Client: My target is a STAS domain-containing protein from Pseudomonadota. The site mixes greasy strand residues with acids, arginines and polar loops, so a nanobody has to cover hydrophobic surface without stranding charges.

The target sequence: MTQNEGNLRVIRQTNQNIVIMEGMLDHEFARSLVPLAEKLTPPIIFDASRVSLITAAGSRVLLAFYQHFGVKPVLLNASPNILDVLKLTGTINYITLANDQPSLLGSTAK

The starting nanobody: QVQLQESGGGLVQPGGSLRLSCTASESIDRFISMGWYRQISGKERELVARIRIVDDDTDYSDSVKGRFTITRDNTKNTVYLQMNSLKRGDTAVYYCNAFRIEGGIQEDIWGQGTQVTVSS

Structure prediction before any mutation:
Amino acid sequence: MTQNEGNLRVIRQTNQNIVIMEGMLDHEFARSLVPLAEKLTPPIIFDASRVSLITAAGSRVLLAFYQHFGVKPVLLNASPNILDVLKLTGTINYITLANDQPSLLGSTAK
Amino acid sequence: QVQLQESGGGLVQPGGSLRLSCTASESIDRFISMGWYRQISGKERELVARIRIVDDDTDYSDSVKGRFTITRDNTKNTVYLQMNSLKRGDTAVYYCNAFRIEGGIQEDIWGQGTQVTVSS
């Protein structure tokens, strides 16, 4: 089942839910995420691949998902500026980070 | 264990075309993204093309944009890389990668690699 509303789309996989986000994760966008706490079950992956920035209000919604479920959501592909806000607000302690760009350091030929 | 089987590499002249295939041992609907990386001799492995299984969004390195196209066929659990207008600089070992998250733990799965050689 997929919702395709502006900067939010939900994809349900067999064992998890993926929330694809796009644009700015600000107060208005964060309000659109709140109803998902009623509809979704963990594990929840917030895909930040197309998120350009996050405000303090946006970061608090991720914390609220942890508080609601007691399980850290995964934040996928967050940019460095997004990570900086999460560190500044303390929200980083309540999420699990993931990145689909694999580590390539060990791949250089010897 | 999920396995990726690559095929379609080989020798081709400049300006030619090849199509690489990467077939997963299980449904690719279980992955978040799949893609192709390459290792040019003496260099680090680099992204070539990636497709997000969840929404079909694609990403290409600048060096291949307009020449390479990544697609998928869920019924065959396969991702393809169509390589057109090949250049000598495209000579590399091409690796398939699949990415997923299971139980909050990210997993990268790699194929064995297939050699593409562009030479007259």

Consultant: Every structure here is computed and every binding verdict is a prediction from the modeled interface, with nothing measured. Numbering runs sequentially along each chain, without an antibody scheme. At the start, the nanobody's CDR1 lies by target Q13, CDR2 faces target D47, R50 and D100, and CDR3 reaches across target L76 to P102.

Client: What does V54A+F99Y do?

Consultant: It is predicted to bind better and becomes the working design. In CDR2, V54 only grazed the target, whereas A54 packs against target I11. In CDR3, Y99 keeps phenylalanine's contacts with target L76, N99 and D100. Binder R52 also settles against target I20 and D47. A smaller residue may let CDR2 sit closer, but neither swap can be credited alone.

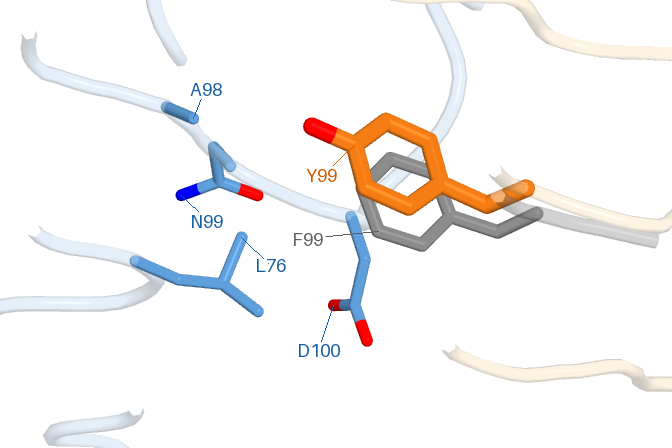
F99Y beside target L76, N99 and D100, with the old side chain gray, the new one orange and target residues blue. In every panel, a dashed line is a polar contact in that particular model; only those that persist from model to model count as bonds in the text.

Client: And I32L, in CDR1?

Consultant: Predicted binding is worse, so I32 stays. Isoleucine touches target L76; leucine touches target I18 and I45 instead, and framework R45 loses target L104. Both side chains are hydrophobic, and the contacts give no clear reason for the drop.

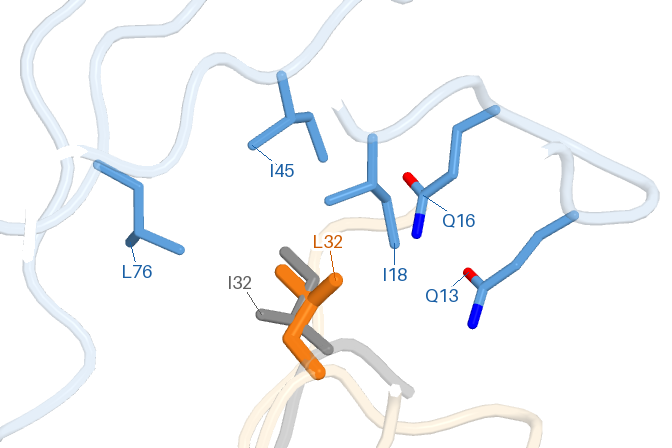
I32L near target I18, I45 and L76.

Client: What about D108F, in CDR3?

Consultant: This candidate is predicted to bind better, and we carry it forward. Aspartate packed only against target P102, while phenylalanine covers D100, Q101 and P102. A broad, uncharged ring probably suits the proline and avoids putting an acid near target D100. The gain comes despite lost hydrogen bonds from binder R50 and Q106.

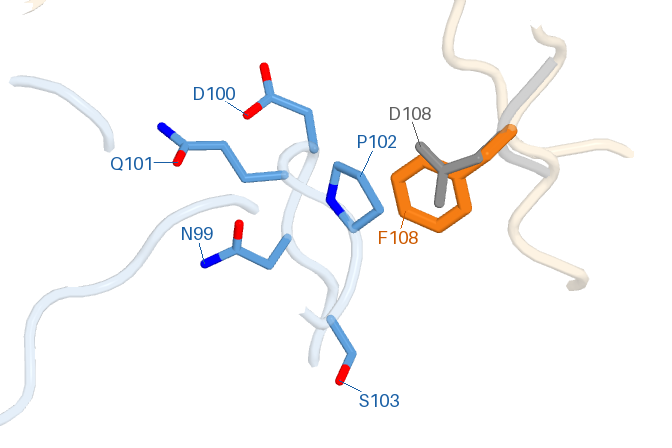
D108F beside target D100, Q101 and P102.

Client: Suppose we combine F31Y+I53D+D59K+Y99M.

Consultant: The prediction is far worse binding, so we keep none of them. M99 retains target D100 but lets go of L76 and N99. In CDR1, Y31 lacks the backbone hydrogen bond to target Q13. In CDR2, K59 gives up aspartate's salt bridge to target R50, while position 53 remains marginal. Any of these losses could contribute.

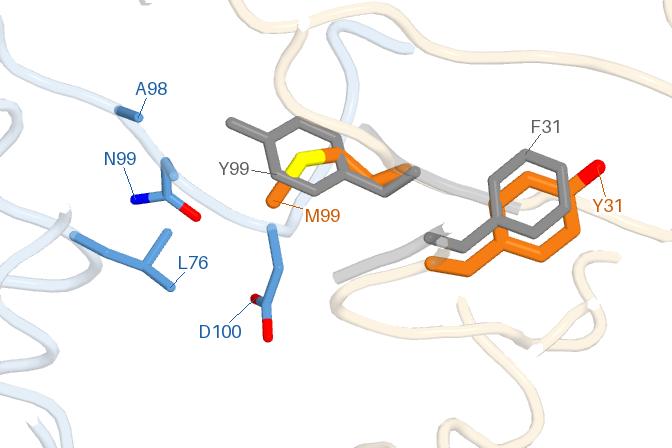
Y99M and F31Y, with target L76, N99 and D100.

Client: How does D29R+F108L fare?

Consultant: It is expected to bind worse and is set aside. R29 in CDR1 loses the backbone hydrogen bond to target Q13, and L108 holds only target P102. Leucine may be too small to replace the ring, though the two swaps are confounded.

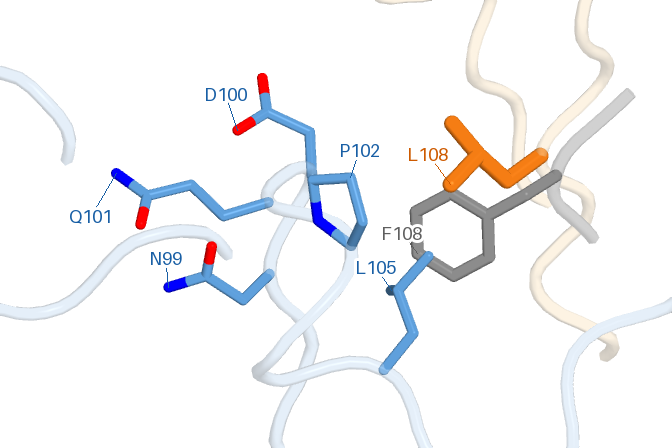
F108L beside target D100, Q101 and P102.

Client: What if I32L goes into the current working design?

Consultant: Predicted binding is about the same, and I32 remains. Leucine keeps target I45 and adds I18, but binder D59 loses its salt bridge to target R50, and binder E102 its hydrogen bond to target N15. The effect of this swap seems to depend on its background.

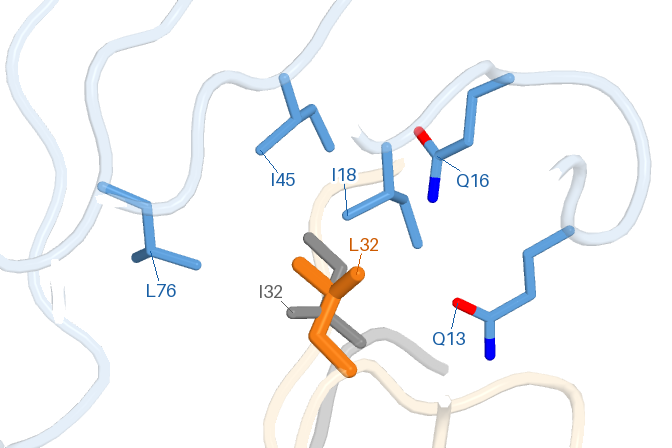
I32L near target I18 and I45.

Client: Next is F31L+R52Y+Y99W+E102Y.

Consultant: That is predicted to bind far worse, with no reliable pose, so we drop it. The replaced binder residues supplied hydrogen bonds to target Q13 and N15, a salt bridge to target D47 and packing against target L76. Without a trustworthy structure, I cannot say which change matters.

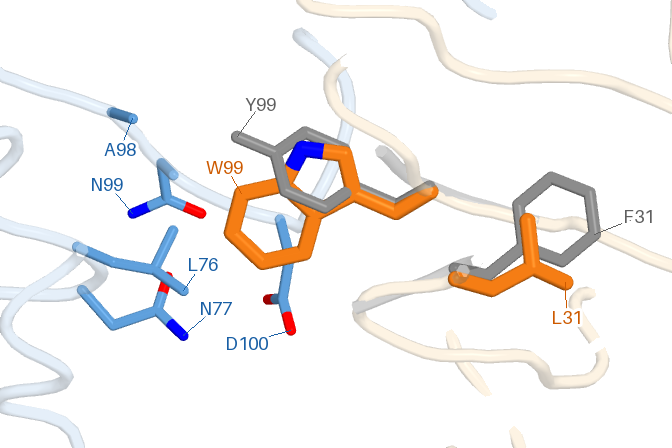
Y99W and F31L laid onto the earlier design's pose, with target L76, N99 and D100.

Client: And D59E+Y99A+I101V+F108L?

Consultant: Far worse binding is predicted, and the working design stands. In CDR3, A99 and L108 each touch only target D100, giving up the rings' reach to target L76 and P102. E59 loses the bridge to target R50. V101 does pack against target I45 and V74, but that apparently cannot offset the losses.

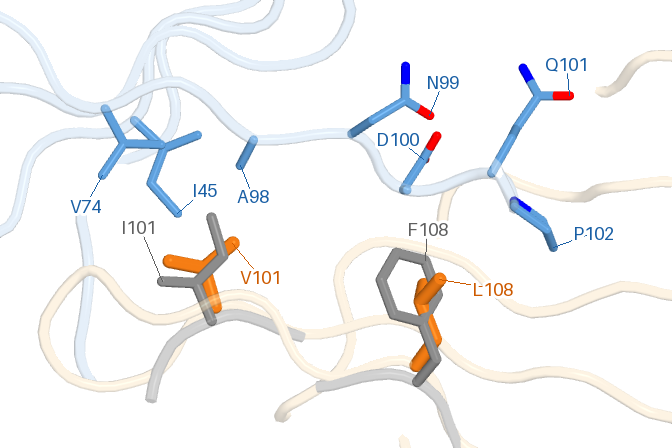
F108L and I101V, with target I45, V74, D100 and P102.

Client: What happens with R30S+F31Y+I32L+R50K?

Consultant: The set is predicted to bind better and becomes the working design. In CDR1, R30 hardly reached target N15, whereas S30 makes a backbone hydrogen bond to target Q16. Y31 preserves the backbone bond to target Q13, and L32 makes only glancing contacts. In CDR2, K50 keeps arginine's salt bridge to target D100. Serine may let the loop lie closer, but this comparison cannot divide the credit.

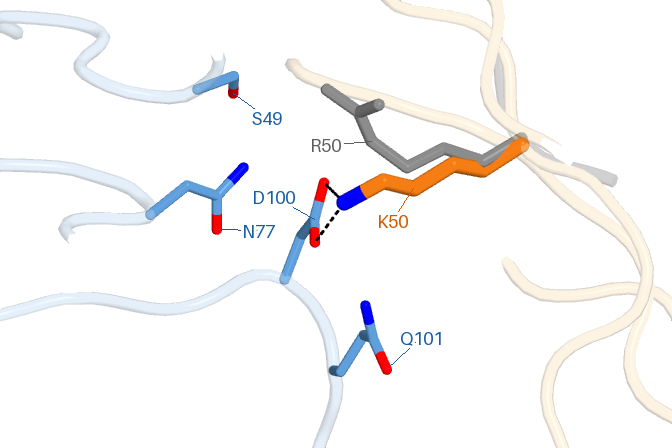
R50K beside target D100 and Q101.

Client: What does F108D do here?

Consultant: It is modeled to bind worse, so F108 stays. The ring now spans target D100, Q101, P102 and L105; aspartate keeps only P102. Binder Q106 regains a hydrogen bond to the target L97 backbone, apparently too little compensation. Single swaps in both directions now favor phenylalanine.

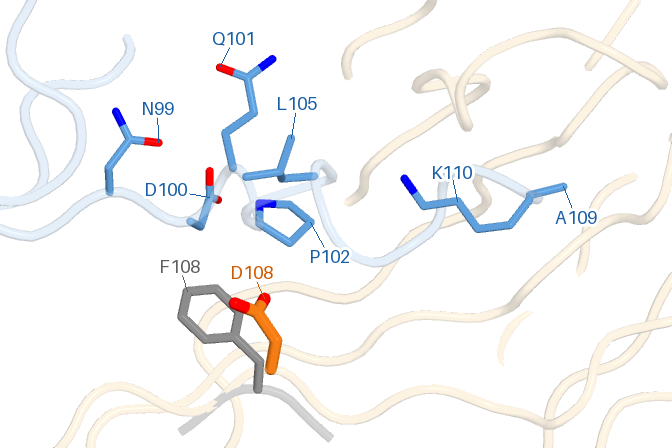
F108D beside target D100, P102 and L105.

Client: Consider S30N+I53R+A54K+D57T.

Consultant: This one is predicted to bind far worse and is discarded. K54 leaves alanine's spot on target I11 and forms a salt bridge with target D47, but sits near the like-charged target R50. R53 packs against target Q13. The pose shifts, binder positions 30 and 31 lose their backbone bonds, and T57 loses the bridge to target R50. Making CDR2 more positive near target arginines may cost more than the new contacts return.

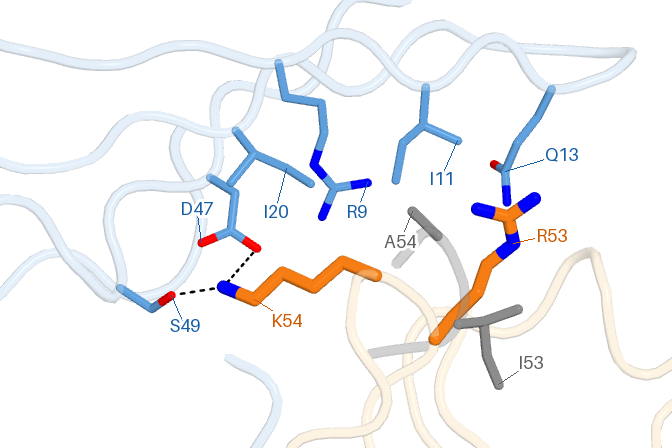
A54K and I53R, with target R9, I11, Q13 and D47.

Client: How about K50R+F108D?

Consultant: Binding is predicted to be far worse, so both swaps are rejected. Binder R50 still bridges to target D100 and adds Q101, while D108 again holds only target P102. Binder D55 also loses its packing against target R9. The drop exceeds that of F108D alone, suggesting arginine adds a cost.

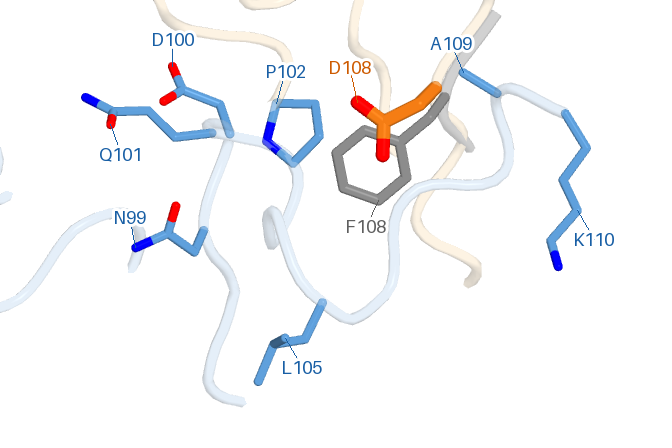
F108D with target D100, Q101, P102 and L105.

Client: And Y99R+Q106Y, both in CDR3?

Consultant: The pair is expected to bind far worse, and no dependable pose emerges, so we leave it. Y99 had packed against target L76, while Q106 touched target A98 and hydrogen-bonded to the target N99 backbone. Arginine may suit that partly greasy spot poorly, but this is conjecture.

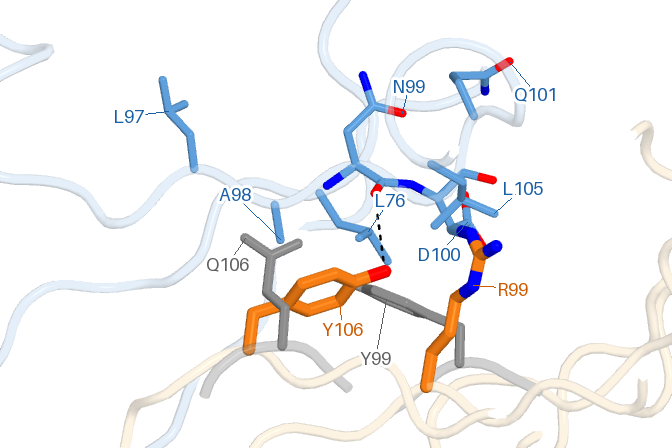
Q106Y and Y99R, with target L76, A98, N99 and D100.

Client: What about K50R by itself?

Consultant: It is predicted to bind worse, and lysine stays. Both residues pack against target D100 and form a salt bridge with it, so the contacts do not explain the difference. The comparison does isolate a preference for lysine in this background.

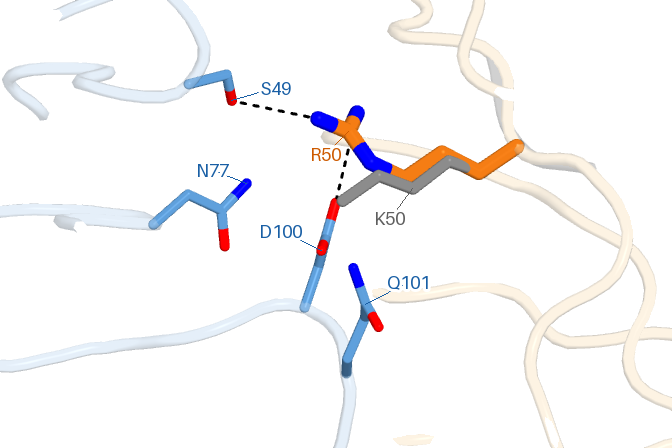
K50R beside target D100 and Q101.

Client: Does I105V change anything?

Consultant: Predicted binding is essentially unchanged, and we keep I105. Neither residue at this CDR3 position makes a lasting target contact, which probably explains why trimming it matters so little.

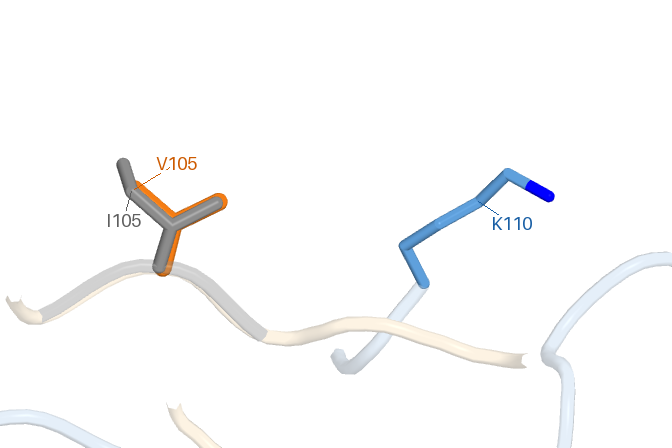
I105V, with target K110.

Client: Then D55Y+I105E?

Consultant: The model predicts far worse binding, so neither is adopted. In CDR2, D55 formed a salt bridge with target R9. Tyrosine gives that up, although it keeps target I20, packs against target R50 and hydrogen-bonds to target D47. The pose moves, and binder S30 and S33 lose hydrogen bonds. E105 has no steady contact, so I suspect position 55, without being able to isolate it.

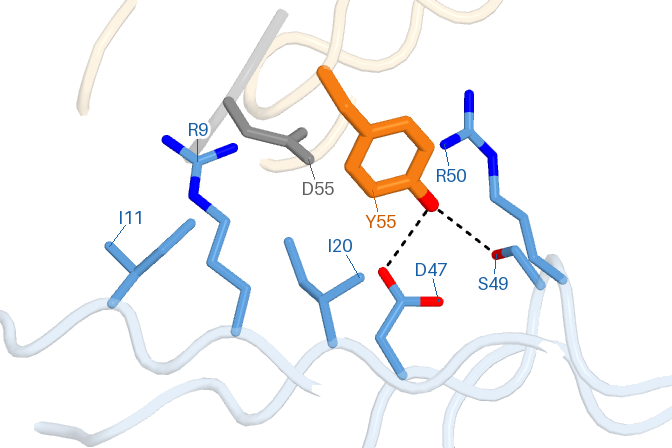
D55Y among target R9, I20, D47 and R50.

Client: What comes of D55G+D59R+I101V+F108M?

Consultant: Far worse predicted binding, without a credible pose, and the working design is retained. The swaps remove the acid paired with target R9 and the ring over target P102. Binder positions 59 and 101 had only light contacts. The first two losses are plausible causes, though the uncertain structure cannot confirm them.

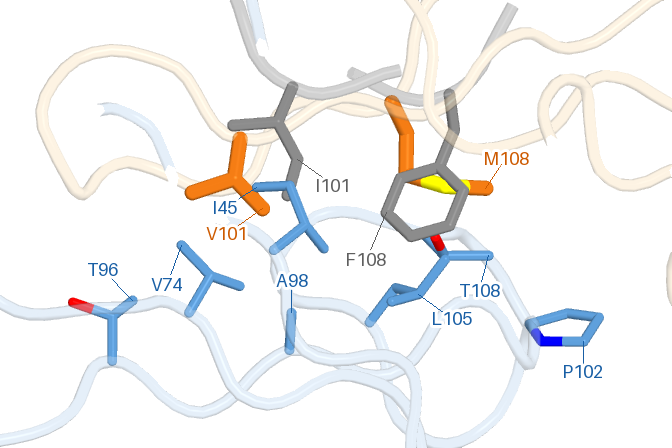
F108M and I101V, with target I45, V74, P102 and L105.

Client: And Q106Y+F108S?

Consultant: These are predicted to bind far worse, so we pass. Y106 packs against target V74 and A98 but loses glutamine's hydrogen bond to the target N99 backbone. S108 scarcely reaches target P102, and binder Y99 slips off target L76. A ring at 106 apparently does not replace one at 108.

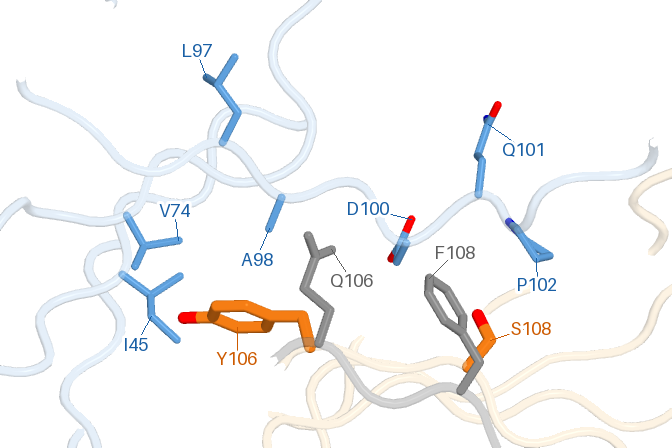
Q106Y and F108S, with target V74, A98 and P102.

Client: What does R52Y do alone?

Consultant: The candidate is predicted to bind far worse, and R52 stays. In CDR2, arginine packs against target I20 and forms a salt bridge with target D47, despite nearby target R9. Tyrosine instead hydrogen-bonds to target D100, while binder S33 loses its own bond there and binder T58 loses its backbone bond to target R50. The long, positive side chain seems to organize this whole region.

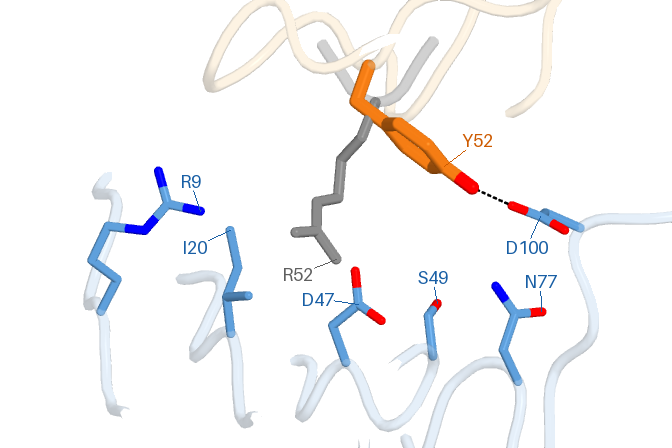
R52Y among target R9, I20, D47 and D100.

Client: Which design comes out best overall?

Consultant: The one carrying R30S+F31Y+I32L+R50K+V54A+F99Y+D108F. It is predicted to bind far better than the start, with a confidently modeled interface.

Its sequence: QVQLQESGGGLVQPGGSLRLSCTASESIDSYLSMGWYRQISGKERELVAKIRIADDDTDYSDSVKGRFTITRDNTKNTVYLQMNSLKRGDTAVYYCNAYRIEGGIQEFIWGQGTQVTVSS

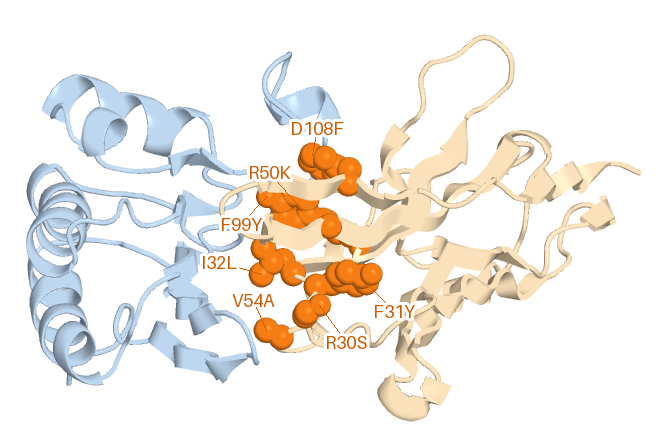
The final complex, with the target pale blue, the binder pale orange and side chains that differ from the start as orange spheres.

Client: So what does this target want from a binder?

Consultant: The predictions favor matched charges in CDR2 and aromatic cover from CDR3. Single swaps support binder R52 against target D47 and I20, lysine over arginine at binder position 50 against target D100, and binder F108 across target D100 to P102 and L105.

Evidence from combined swaps is less direct. It favors binder Y99 over target L76, a small residue at 54 by target I11, acids at 55 and 57 facing target R9 and R50, and Q106 bonding to the target N99 backbone. The CDR1 backbone should stay within hydrogen-bonding reach of target Q13 and Q16.

The predictions argue against shrinking the rings at binder positions 99 and 108, putting an acid at 108, replacing R52 with tyrosine, or trading CDR2's acids for extra positive charge. New contacts deserve caution when they come with a shifted pose and broken hydrogen bonds.